The target is an IDEAL domain-containing protein from Jeotgalibacillus, possibly a single domain of it.

Target sequence: MLLMIKMMKPFYTLQEGNDLKLVFAYQYFSVVKGTEVYQFIPVESNEIRINLKTKQIENLTDIFVFQRGTRIFRIPLFQLLQISDLIDHLKSITTFYIQEAKTLAEAESFNEEIFHLEIQNLQRLIDKALSDGDREMFMLLTDKLKAEEAAH

Starting nanobody, numbered sequentially along the chain: QVQLVESGGGLVQAGDSLRVSCAGSGFFSEADFLGWFRQAPGKEREFVASINLKGLAVYADSVRGRFTISRDNAESMMYLQMNSLKPEDTAVYYCAAQSLDDDDDYYYFEFNYWGQGTQVTVSS

All structures and binding effects described here come from computation, not experiment.

Q: How does the CDR2 mutant N52W compare with the starting nanobody?

A: Predicted affinity decreases. N52 rests against target Q82 and hydrogen-bonds to its backbone. Tryptophan still touches Q82 and reaches target I83, but the hydrogen bond disappears, as does the contact between binder L100 and target M1. The extra nonpolar surface apparently cannot replace a well-placed polar group, so N52 stays.

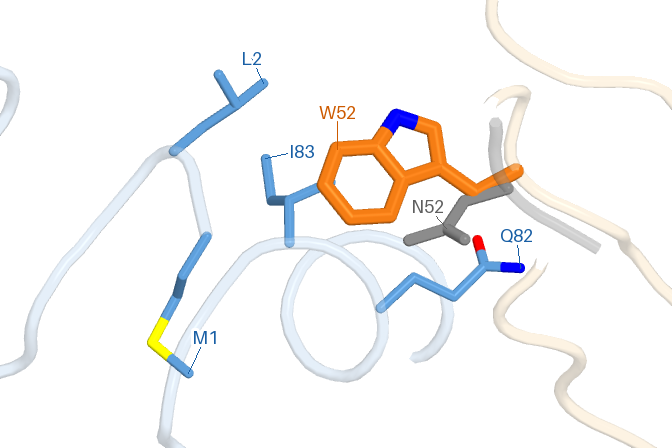
N52W near target Q82 and I83, with the old side chain in gray, the new one in orange and target residues in blue. Throughout, dashed lines are the polar contacts of just the one model drawn; the text goes by what most predictions agree on, which may be fewer bonds.

Q: What does L56I, also in CDR2, do to the starting design?

A: Computed binding goes up, and this mutant becomes the current lead. Both residues lie against target Q82 and hydrogen-bond to it through their own backbone, so the contacts do not explain the gain. Isoleucine branches closer to the main chain and may steady the loop.

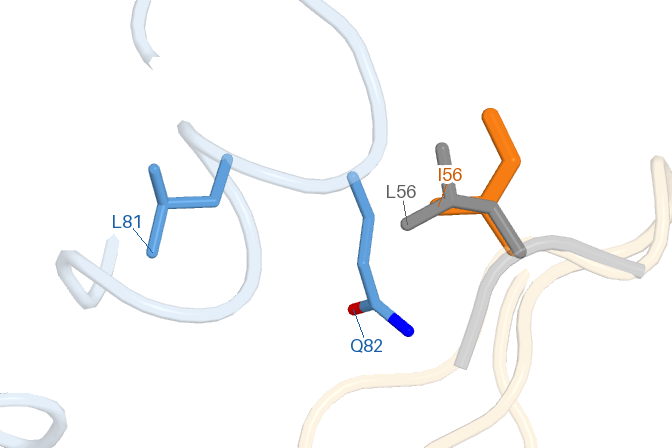
L56I beside target L81 and Q82.

Q: How does the current lead respond to F109S in CDR3?

A: The mutant is inferior by the score and is dropped. The F109 ring sits among target M1, F73, R74, I75, Q79 and I83. Serine makes hydrogen bonds with R74 and Q79 but gives up all that packing, and binder Y107 loses contact with target M1. This largely nonpolar site seems to need a bulky hydrophobic occupant.

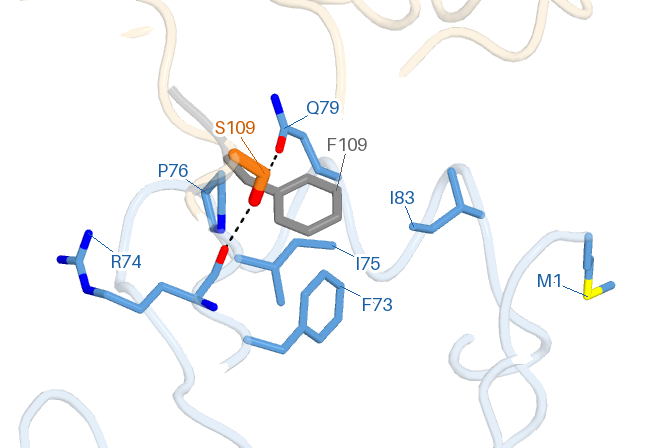
F109S among target M1, F73, R74, I75, Q79 and I83.

Q: What follows from L100R in CDR3?

A: Predicted affinity decreases sharply, so L100 remains. Leucine leans on target M1, whereas arginine only grazes it, and binder Y108 comes away from target R74. A long, charged side chain may suit the methionine poorly and disturb the rest of the loop.

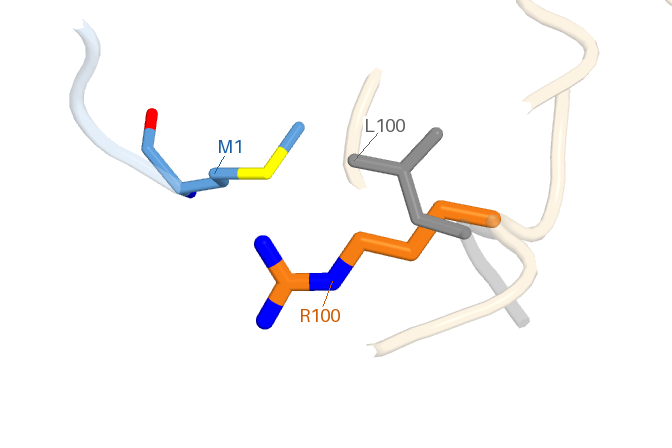
L100R next to target M1.

Q: How does S50T in CDR2 fare?

A: It is strongly disfavored by the calculation. S50 touches target F78 and hydrogen-bonds to target Q82 through both backbone and side chain. Threonine contacts both residues but loses the side-chain bond, perhaps because its methyl group turns the hydroxyl away. Binder Y107 also leaves target M1, and a new salt bridge from binder D102 to target K33 does not compensate. Serine is retained.

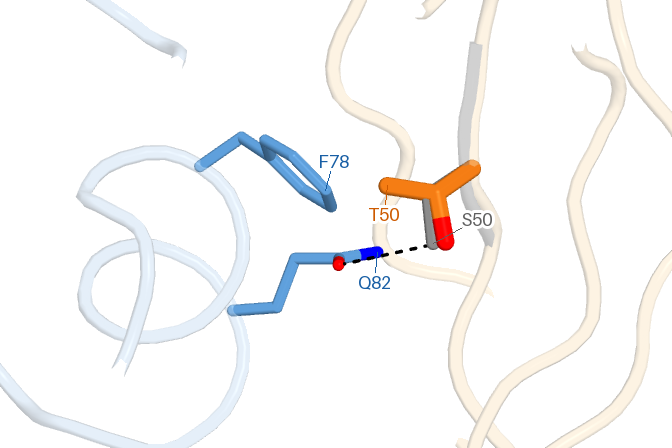
S50T near target F78 and Q82, with the old binder superimposed on the new pose.

Q: What happens when S99T and Y107I enter CDR3 together?

A: The double mutant is superior by the score and becomes the current lead. Neither residue at position 99 holds a lasting target contact. I107 preserves the tyrosine's packing on target M1 and F73 and its backbone bonds to I72 and R74, but loses a hydrogen bond to target K33. Binder L100 also lets go of M1, so that contact appears dispensable. Isoleucine favors an extended backbone, which could help it pair with the target strand, but this mutant alone cannot assign credit to either mutation.

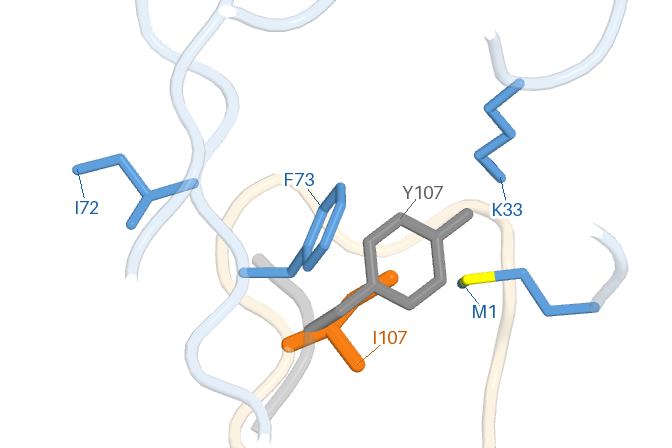
Y107I with target M1, K33, I72 and F73.

Q: What is the effect of I56G in CDR2?

A: Computed binding goes down steeply, and I56 is kept. Glycine maintains the backbone hydrogen bond to target Q82 but has no side chain to lay against it. The lost packing, perhaps along with a floppier loop, is the likely cost.

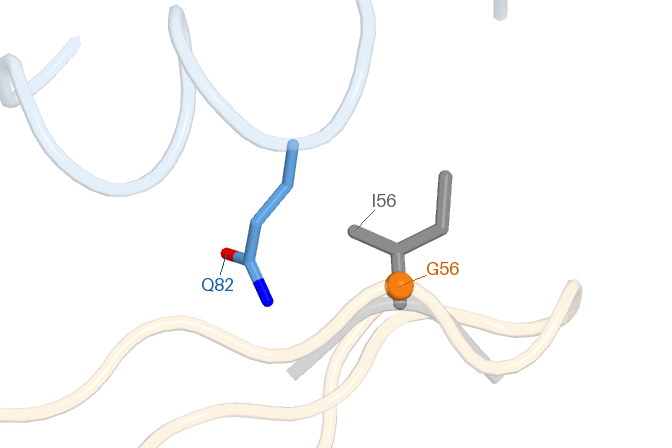
I56G beside target Q82.

Q: How does Y108D in CDR3 compare with the current lead?

A: Predicted affinity increases, and the mutation is carried forward. Tyrosine simply rests on target R74, while aspartate forms a salt bridge with it, a plausible source of the gain. Binder F47 picks up target L60, and binder E110 picks up target I63. Target Q79 trades a hydrogen bond with binder Q98 for one with the F109 backbone.

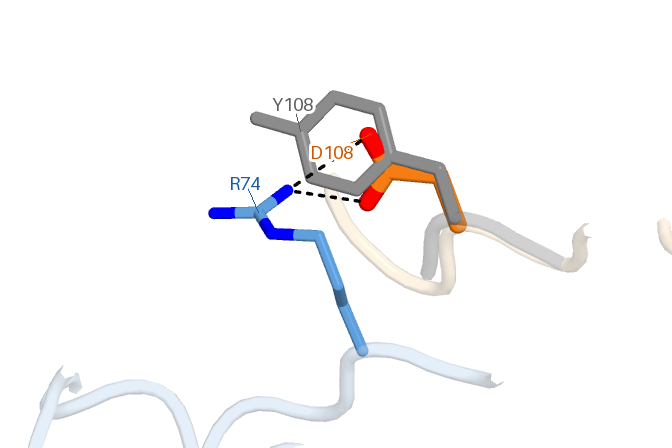
Y108D facing target R74.

Q: What does the calculation make of F109N in CDR3?

A: The mutant is far inferior by the score, so phenylalanine stays. Asparagine hydrogen-bonds with target R74 and Q79, but of the ring's broad packing only the contact with target I75 survives. Binder D102 loses target M1 and swaps its backbone bond to target K33 for a salt bridge, while binder E110 loses target P76. As with serine, polar bonds seem a poor substitute for filling this site.

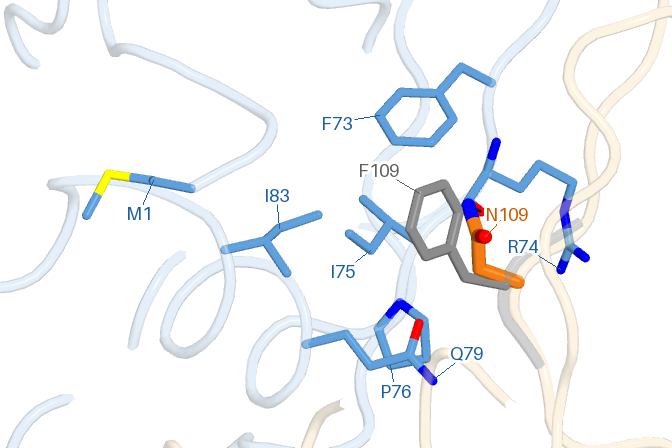
F109N among target M1, F73, R74, I75, Q79 and I83.

Q: What if I107Y restores the original CDR3 tyrosine?

A: Computed binding goes down, and the current lead keeps I107. The backbone bonds to target I72 and R74 persist, but packing on target F73 is lost. So are the contact of binder F47 with target L60 and the backbone bond of F109 to target Q79, although binder D102 and Q98 find new polar contacts. Because T99 is unchanged, this mutant isolates a preference for isoleucine at 107, at least alongside D108.

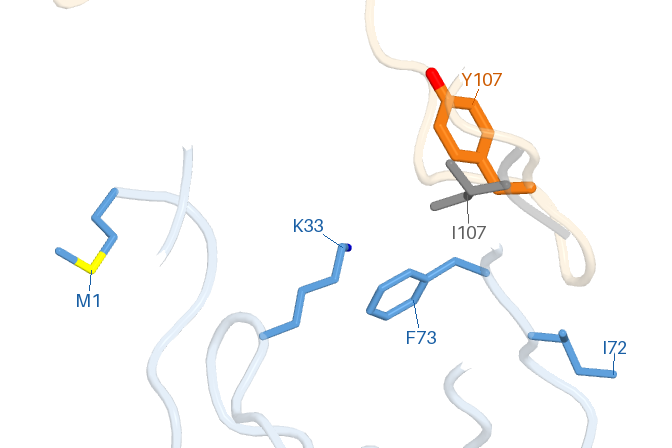
I107Y with target M1, K33, I72 and F73.

Q: Where does A57M in CDR2 leave the design?

A: Predicted affinity is essentially unchanged, and the current lead stands. Alanine and methionine both merely brush target Q82, which suggests that the longer side chain finds nothing more to grip.

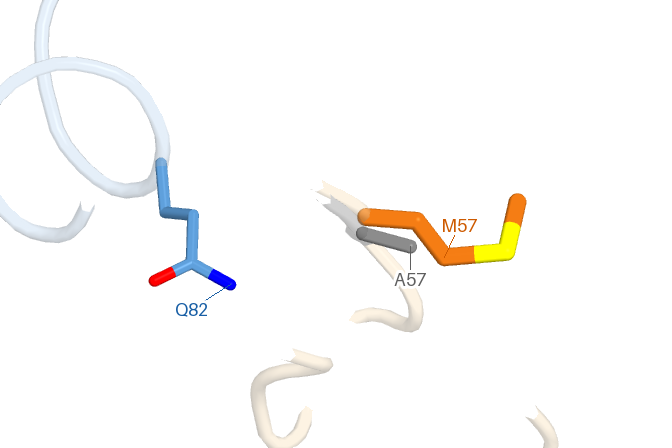
A57M near target Q82.

Q: How is binding affected by F111S in CDR3?

A: The calculation heavily disfavors it, and it is discarded. F111 packs against target F78, whereas serine has no stable partner on the target. Binder R64 and F109 lose their hydrogen bonds to target Q56 and Q79, respectively, and binder E110 leaves target P76. The aromatic pairing probably helps seat the wider interface.

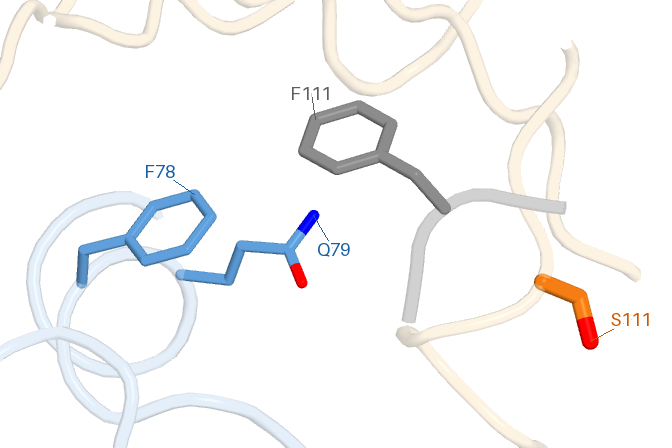
F111S near target F78 and Q79.

Q: What comes of A57Q in CDR2?

A: Computed binding stays about level, so the mutation is not adopted. Glutamine, like alanine, only skims target Q82, and the loss of packing between binder F109 and target Q79 has little apparent cost. Position 57 seems to accept polar and nonpolar side chains alike.

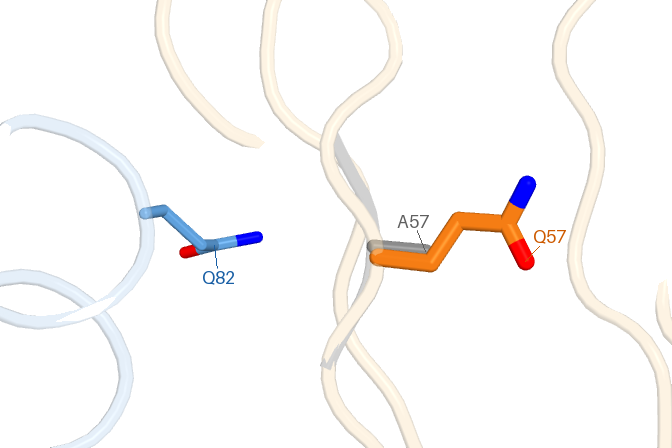
A57Q near target Q82.

Q: How does the nanobody respond to F33K in CDR1?

A: Predicted affinity decreases greatly, and F33 is retained. Its ring lies across Q79, Q82 and I83 on the target helix. With lysine, the complex cannot be modelled reliably, so the new contacts are unknown. Putting a flexible, charged side chain in place of the ring may remove a central anchor.

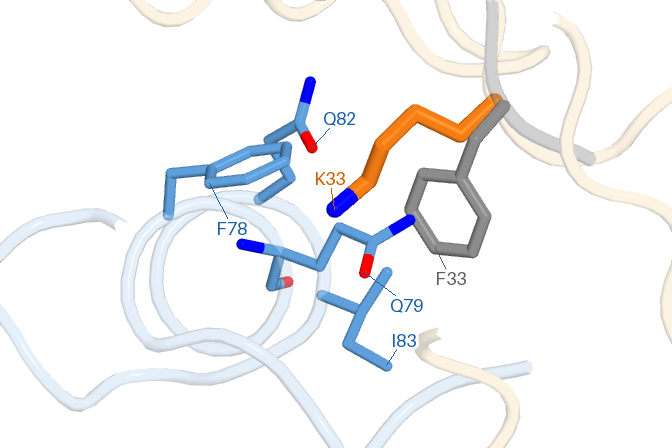
F33K near target F78, Q79, Q82 and I83, with the mutant superimposed on the earlier design's pose.

Q: What results from reverting I56L in CDR2 and I107Y in CDR3 together?

A: This mutant is markedly inferior by the score, and both isoleucines stay. The two positions keep their target contacts, including F73 for the tyrosine, so local contacts do not explain the drop. Elsewhere, binder F47, D61 and F109 lose contacts with target L60, Q56 and Q79, respectively, while binder Q98 and D102 gain hydrogen bonds. Isoleucine is also preferred in the single comparisons at each position, so both reversions plausibly contribute.

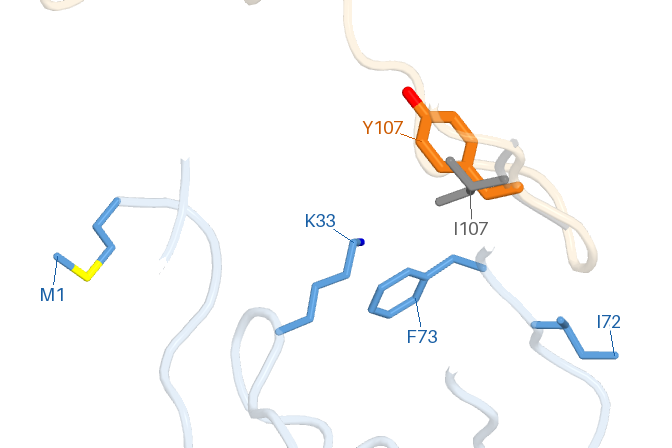
I107Y with target M1, K33, I72 and F73.

The best design overall carries L56I, S99T, Y107I and Y108D. Its predicted affinity is far above that of the starting nanobody, and its interface is modelled with confidence.

Final sequence: QVQLVESGGGLVQAGDSLRVSCAGSGFFSEADFLGWFRQAPGKEREFVASINLKGIAVYADSVRGRFTISRDNAESMMYLQMNSLKPEDTAVYYCAAQTLDDDDDYIDFEFNYWGQGTQVTVSS

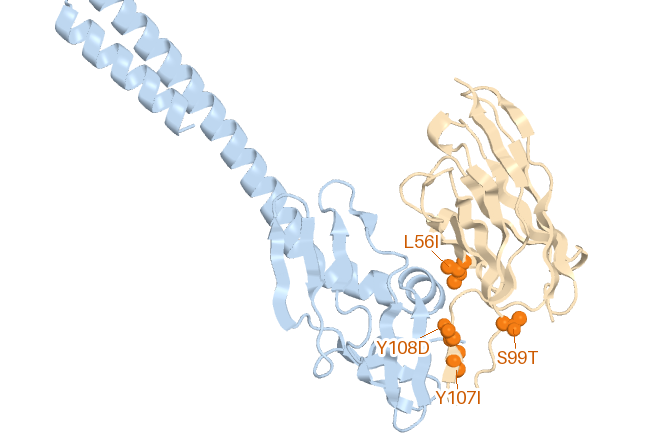
The whole final complex, with the target in pale blue, the binder in pale orange and side chains that differ from the start as orange spheres.

The predictions favor a binder that grips the target helix from F78 to I83 together with the strand from R71 to I75. Aromatic residues carry much of this interface: binder F33 lies on the helix, F111 meets target F78, and F109 fills the site between helix and strand. Around target Q82, the preference is for compact hydrogen-bonding side chains at binder S50 and N52, with isoleucine at 56 providing packing.

Along the strand, the calculations favor isoleucine at binder 107, whose backbone pairs with target I72 and R74, and aspartate at 108 opposite the positive charge of R74. In the final model, binder E110 also forms a salt bridge with R74, and D105 forms one with target R71, though neither position is tested by mutation. Binder position 57 appears tolerant, and the separate effect of T99 is unknown.

The predictions argue against replacing the three anchoring phenylalanines with polar or charged residues, enlarging binder S50 or N52, removing the side chain at 56, or placing arginine at 100.